# Reshaping a minibinder against a YbgC/FadM family acyl-CoA thioesterase

The target, a thioesterase from Hyphomicrobiales: MSVRVYYEDTDLAGIVYHANYLKFMERARTETLRAYGITQTEQAKDDVYLSVVAMDIAFKAPARIDDLLTVEAVPVSTTGVRGTIAQRVLLGERELCTAMVTVVCMNAKGRPVRMPQVVRDLFASTEG

The starting 94-residue binder: QRIRIFYFPLGGDFDPSEDSDFMREFLAEFVQDLLRSFGASEEEVAEYAEAARGADDATIAEFVKIMRKNDHNPERMAEAAREFLSALRERIAR

In silico complex, binder last:
């Protein structure tokens, strides 16, 4: 997924504010699911919501206004209880930010639930 | 330049004893990730996960309550998890 850095994404020094990397990564996860035919609104009809419960993120180098970033979201593995997604933010070949993101499924009452089969199949299709 | 974030899912009013096998597995996996992030060895992690899997429903409910109390403070969550599960493991081993 491509993200153009706009002025609104930057601080006074003209570099991307760290919290905005989390927003770019969330969009990339959303688009990865969408490409596999999974949308948050369709899952919500079955009372299933995907939620991040852990993130280990490293900020390696700054992005600046007008940079065209590549944001990756690669499902790595699942136990059926939780899934792990590897994410990177790239400028060309340079890694600016990396993360390991842990997700679970929960219902509207906030109770963790088993991952639906379609979600588990996504992780299996990219398991390497 | 490196940040670790943990959230315990703390929504609504639910009975943790409902589908308790899933809840045990969820808590075991959450505890594994949490403890690894704070330097636990894989052997230590496996021992605590096994203790969580062996817990009765009342113990699971108490563990959920402790985790909710320490939400957004992952270091305290890890400390509390270690203490609670270490005591539980000793009881189960008897």

The binder's first strand pairs through backbone hydrogen bonds with target Val53, Met55, Ile57 and Phe59. The following loop and helix meet two target loops, Thr79–Arg82 and Asn107–Arg114. All structures and binding effects here are inferred by computation, not observed. Each variant is built on the working design, the best so far, and compared with it. Residues belong to the binder unless assigned to the target.

1. Is p.Arg4Lys predicted to be affinity-enhancing, affinity-reducing or neutral? Enhancing, and it is kept. Both positively charged side chains rest against target Asp56, while Phe14 loses its contact with target Arg111. These contacts do not explain the gain.

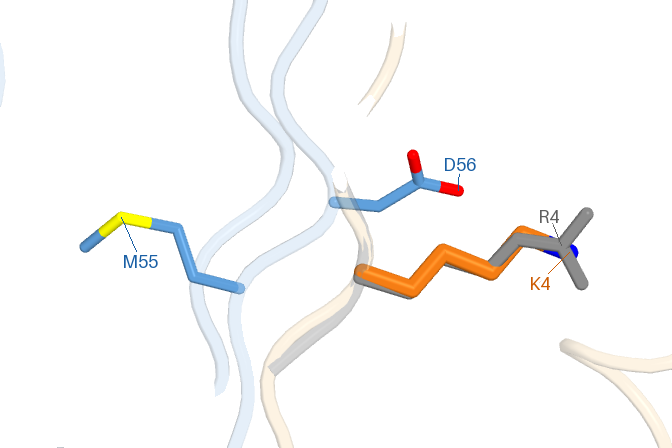
The p.Arg4Lys swap beside target Met55 and Asp56, with the old side chain gray, the new orange and target residues blue. Here and below, any dashes link polar atoms that lie close in one sampled model; the description keeps to bonds found in a majority of the models.

2. Before ordering p.Ile3Val, p.Phe6Ala and p.Met23Lys together, should we expect binding to suffer? Yes, so they are dropped. Val3 preserves its strand contacts, but little Ala6 only grazes target Ala54, where the ring sat. Lys23 trades packing against target Pro112 for a positive charge near target Arg111. Lost packing and repulsion may both contribute.

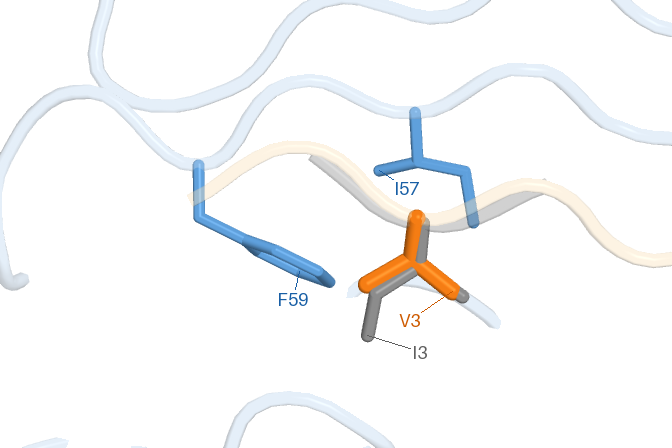
The p.Ile3Val swap beside target Ile57 and Phe59.

3. What do p.Gln1Ser and p.Glu43Ala do to the complex's modelled strength? Nothing notable, and neither is kept. Ser1 loses the hydrogen bond to target His18 but retains backbone pairing with target Phe59. Position 43, in the second helix, has no lasting target contact either way.

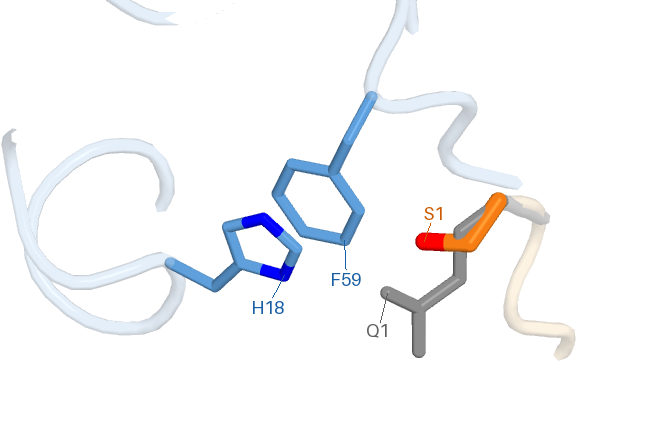
The p.Gln1Ser swap beside target His18 and Phe59.

4. What affinity change is expected from p.Gln1Arg with p.Glu29Asp? A large decrease, so both are dropped. Gln1 normally hydrogen-bonds to target His18, and Glu29, in the first helix, to target Thr79. The variant cannot be placed reliably, leaving the cause unresolved.

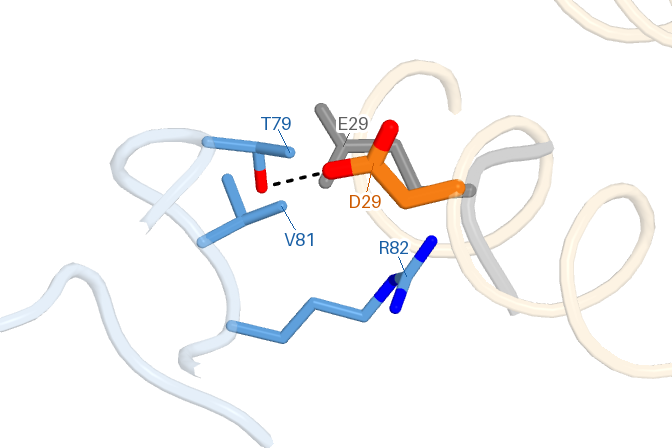
The p.Glu29Asp swap beside target Thr79, Val81 and Arg82.

5. Would p.Lys4Phe with p.Phe26Val improve on the working design? No, the prediction is a setback. Phe4 loses touch with target Asp56. Phe26 spans target Val81, Val104 and Pro112, whereas the smaller valine reaches only the first. Underfilling this hydrophobic patch is a plausible cost, though either swap could matter.

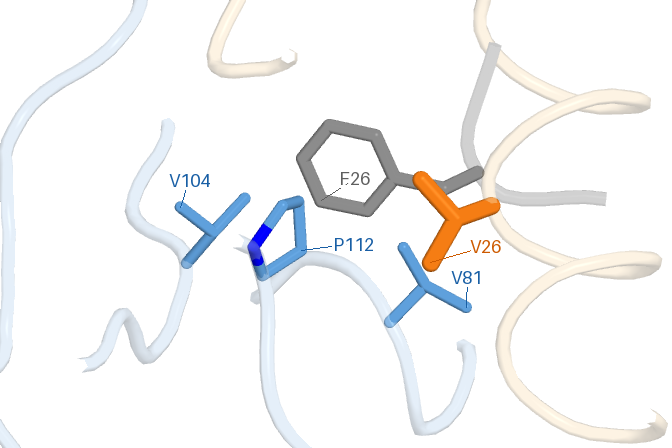
The p.Phe26Val swap beside target Val81, Val104 and Pro112.

6. How should the predicted effect of p.Glu25Asp with p.Glu29Asp be classed? As affinity-reducing, so both glutamates stay. Asp25 loses the salt bridge to target Arg114. Asp29 still hydrogen-bonds to target Thr79, but leans on target Arg82 instead of Val81. With charge unchanged, shorter reach or aspartate's poorer fit in helices may be responsible.

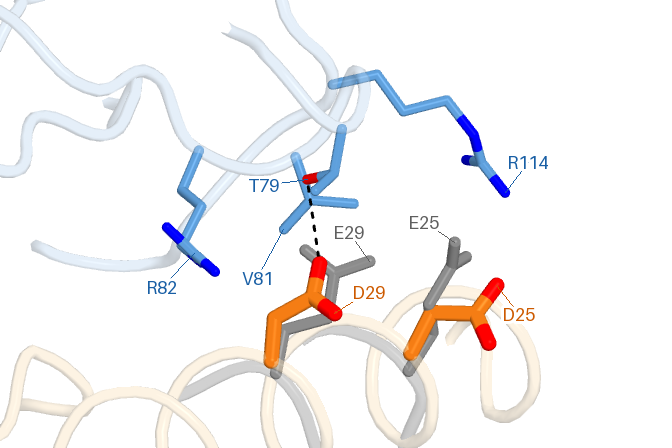
The p.Glu25Asp and p.Glu29Asp swaps beside target Thr79, Val81, Arg82 and Arg114.

7. Do p.Lys4Trp and p.Ile5Val hurt computed binding? Yes, and both are dropped. Bulky Trp4 leaves target Asp56, and position 5 loses its backbone bond to target Met55. A new salt bridge from Asp19 to target Arg111 apparently cannot offset the disturbed strand pairing.

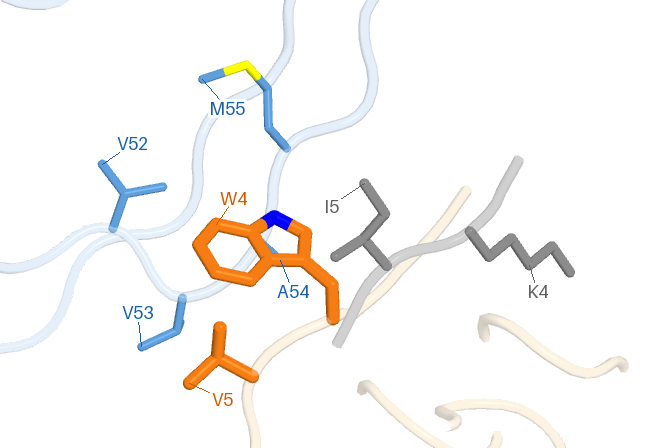
The p.Lys4Trp and p.Ile5Val swaps beside target Val52–Met55, with the old binder overlaid on the new pose.

8. What do p.Ile5Val, p.Tyr7Trp and p.Pro9Ser do to the complex? They are predicted to weaken it greatly and are discarded. The original residues pair with target Met55 and Val53 and seat the loop against target Met106. No trustworthy pose emerges to show which contact gives way.

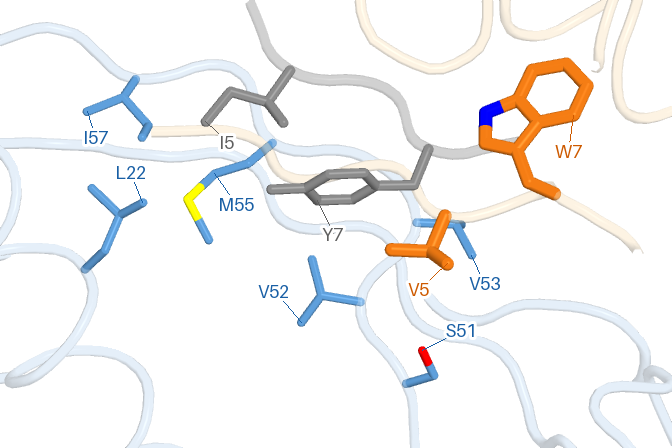
The p.Ile5Val and p.Tyr7Trp swaps, overlaid on the earlier pose, near target Leu22, Val53 and Met55.

9. How is affinity expected to change with p.Gln1Trp, p.Pro9Ile and p.Glu25Lys? It falls sharply, and the working design stands. Lys25 reverses a charge that pairs with target Arg114, while the other swaps add bulk at both ends of the strand. The variant's placement is too uncertain to test either explanation.

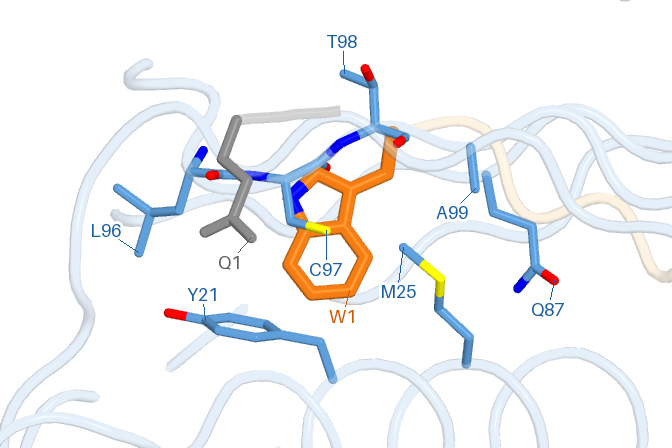
The p.Gln1Trp swap, overlaid on the earlier pose, near target Tyr21, Met25, Gln87 and Leu96–Ala99.

10. Would p.Gln1Ser alone improve predicted binding? No, it is a lateral change, and Gln1 stays. The backbone bond to target Phef59 persists while the bond to target His18 disappears, suggesting that the latter adds little.

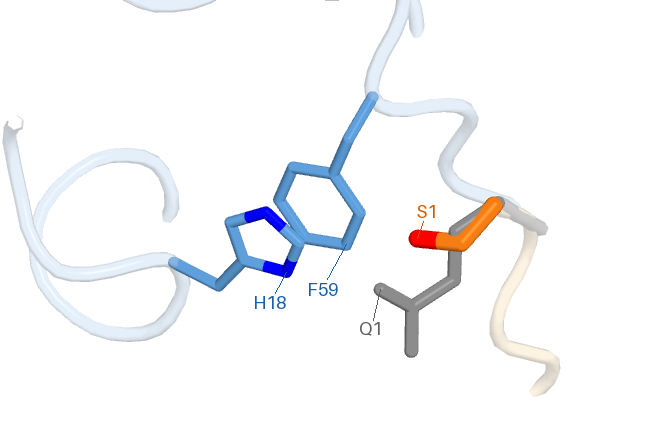
The p.Gln1Ser swap beside target His18 and Phe59.

11. Does p.Pro9Leu with p.Phe22Leu enhance, reduce or preserve modelled affinity? It reduces it greatly, so neither is kept. In the working design, Pro9 touches target Val53 and Met106, and Phe22 bridges target Val81 and Pro112–Arg114. Losing either ring could matter, but no dependable pose is available.

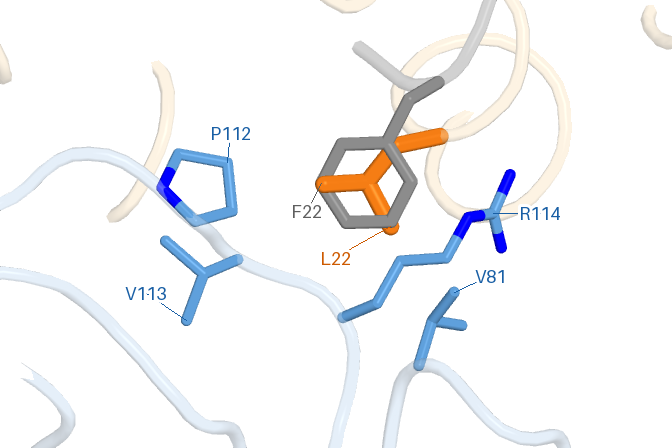
The p.Phe22Leu swap beside target Val81 and Pro112–Arg114.

12. Should we expect p.Tyr7Val with p.Leu10Pro to hurt binding? No, the pair is predicted to help and joins the working design. Val7 keeps the backbone bond to target Val53, with less packing there. Pro10 skims target Gly110, whereas leucine lay against target Pro112. Contacts do not explain the gain; proline may steady the loop.

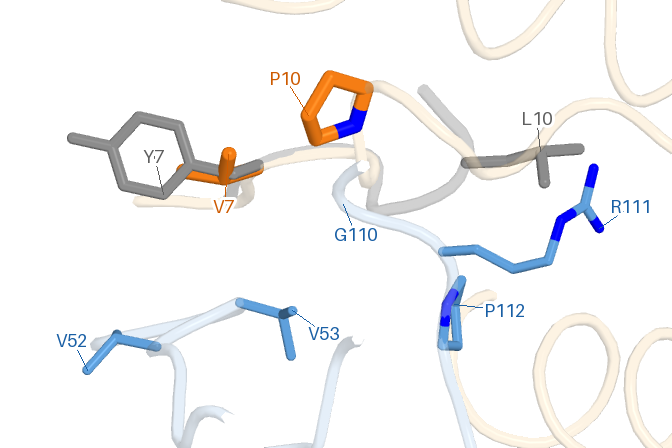
The p.Tyr7Val and p.Leu10Pro swaps beside target Val52, Val53 and Gly110–Pro112.

13. How do p.Gly11Met and p.Ile92Gln affect the complex's computed strength? They strengthen it, and both carry forward. Met11 exchanges glycine's backbone bond to target Gly110 for packing along target Arg111, and Pro10 settles against target Gly110. Position 92 has no steady target contact, so the loop is the likelier source, though it is not tested separately.

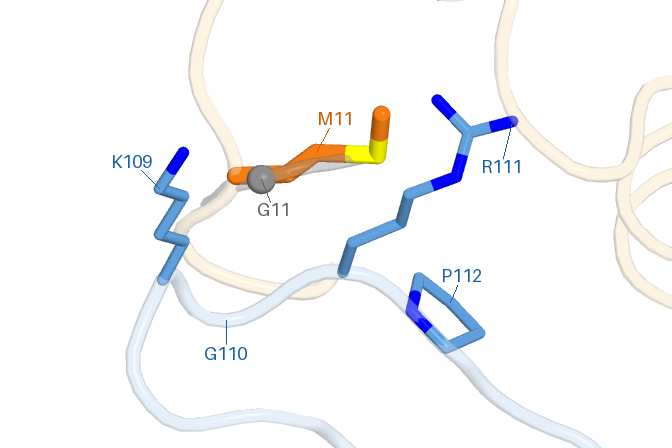
The p.Gly11Met swap beside target Lys109–Pro112.

14. What affinity change is expected from p.Gln1Ser, p.Val7Met and p.Tyr48Leu? An increase, and all three are kept. The longer Met7 retains both packing and pairing with target Val53 and also reaches target Val52. That may explain the gain, since Ser1 alone is neutral in variant 10 and position 48 lies off the interface, but the swaps act together here.

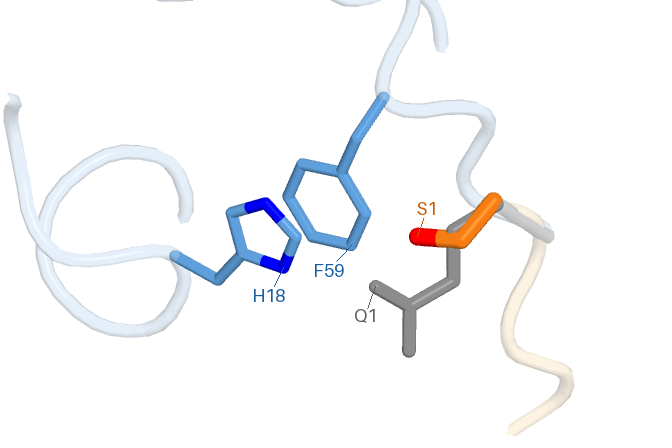
The p.Gln1Ser swap beside target His18 and Phe59.

15. Would p.Pro9Ile improve the working design? No, it is a large predicted setback. Ile9 still touches target Met106 but shifts from target Pro112 to Val53. Pro10 loses target Gly110, and Met11 and Phe14 lose target Arg111. Proline's constrained backbone probably positions the whole loop.

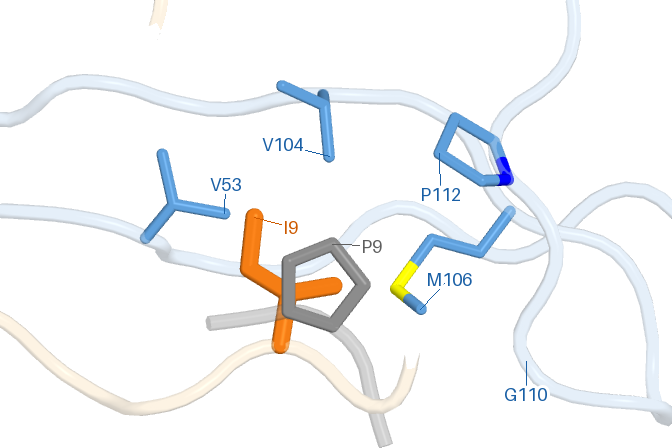
The p.Pro9Ile swap beside target Val53, Met106, Gly110 and Pro112.

16. How does p.Ile3Thr with p.Ser20Ala rate for predicted affinity? Neutral, and neither is adopted. Thr3 keeps the backbone bond to target Ile57 but gives up packing against target Phe59, apparently at little cost. Position 20 only brushes target Arg111 in either form.

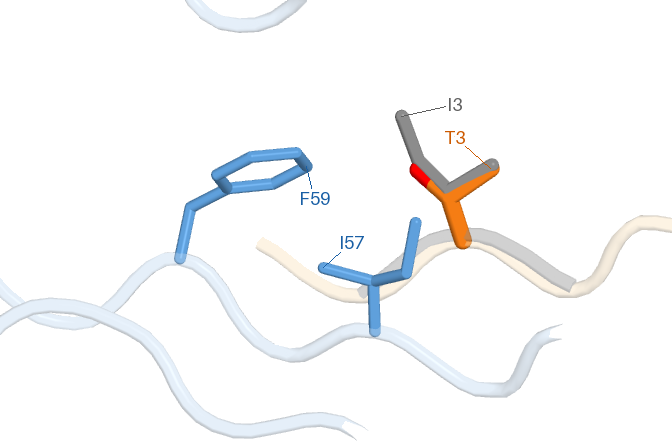
The p.Ile3Thr swap beside target Ile57 and Phe59.

17. Does modelled binding suffer with p.Ile3Met and p.Phe22Gln? Yes, severely, so both are dropped. Met3 preserves isoleucine's contacts, but polar Gln22 loses target Pro112 and Val113. Removing the aromatic ring is the likelier cause, and new contacts from Asp13 and Asp19 to target Arg111 do not compensate.

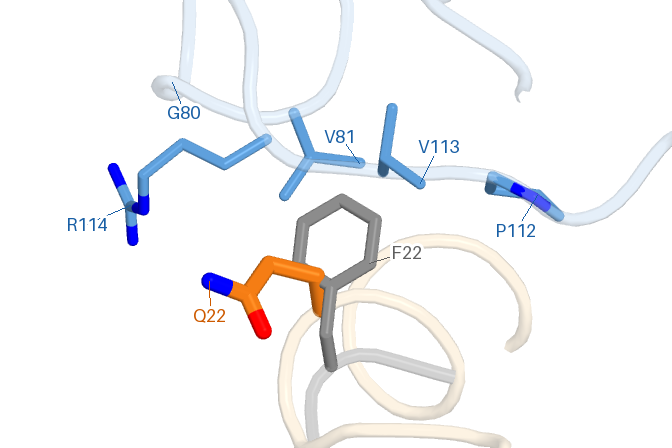
The p.Phe22Gln swap beside target Gly80, Val81 and Pro112–Arg114.

18. What does p.Met11Lys do to the complex's predicted strength? It weakens it, so methionine stays. Lys11 leaves target Arg111 for packing and a backbone bond at target Gly110, and both neighbouring prolines shift their contacts. An uncharged chain probably lies along arginine more comfortably than another positive one.

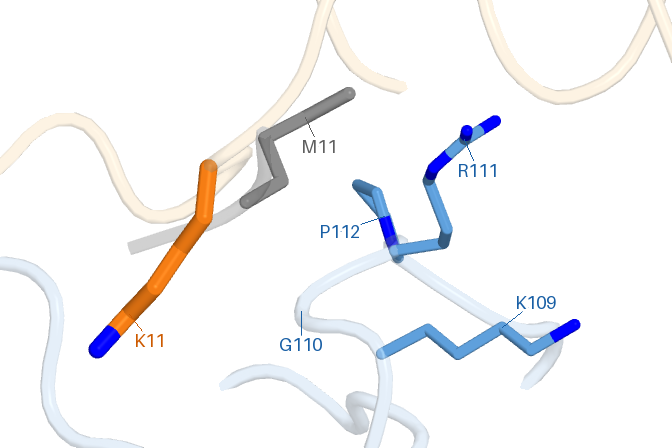
The p.Met11Lys swap beside target Lys109–Pro112.

19. Would adopting p.Ser1Gln and p.Pro10Leu improve binding? No, a large setback is predicted. Gln1 keeps the same backbone pairing. Leu10 moves from target Met106 and Gly110 to Pro112, and Met11 loses target Arg111. Because glutamine and serine perform alike in variant 10, losing proline is the probable cause.

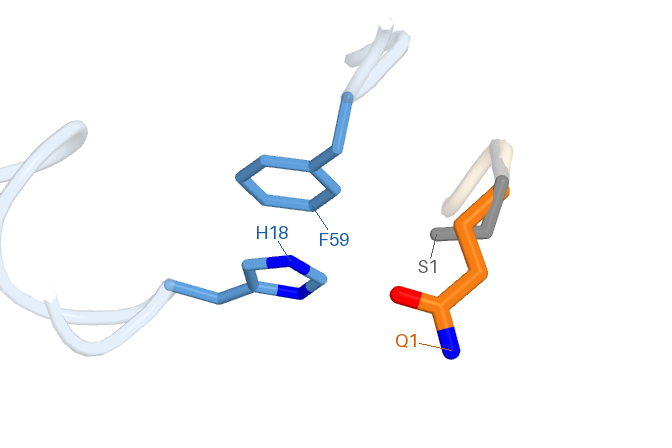
The p.Ser1Gln swap beside target His18 and Phe59.

The best design overall is variant 14: SRIKIFMFPPMGDFDPSEDSDFMREFLAEFVQDLLRSFGASEEEVAELAEAARGADDATIAEFVKIMRKNDHNPERMAEAAREFLSALRERQAR

It carries p.Gln1Ser, p.Arg4Lys, p.Tyr7Met, p.Leu10Pro, p.Gly11Met, p.Tyr48Leu and p.Ile92Gln. It is predicted to bind far better than the starting binder, through a confidently modelled interface.

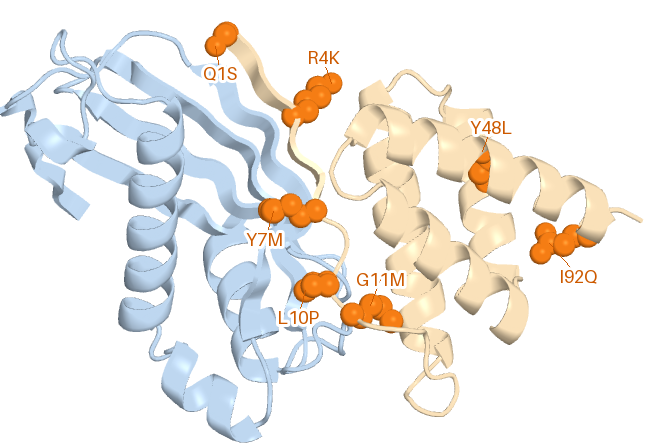
The final complex, with the target pale blue, the binder pale orange and changed side chains as orange spheres.

The predictions favor a binder strand paired with target Val53–Phe59 through positions 1, 3, 5 and 7. Serine or glutamine serves at 1, lysine is preferred to arginine at 4, and flexible, hydrophobic methionine appears to suit 7. In the loop, they favor prolines at 9 and 10, followed by uncharged Met11 against target Arg111. In the helix, they favor aromatic Phe22 and Phe26 over target Val81 and Pro112, with glutamates at 25 and 29. They argue against disturbing the strand pairing, replacing either proline, shrinking the aromatic side chains or placing positive charge beside the target's arginines, although several of these lessons rest on combined swaps.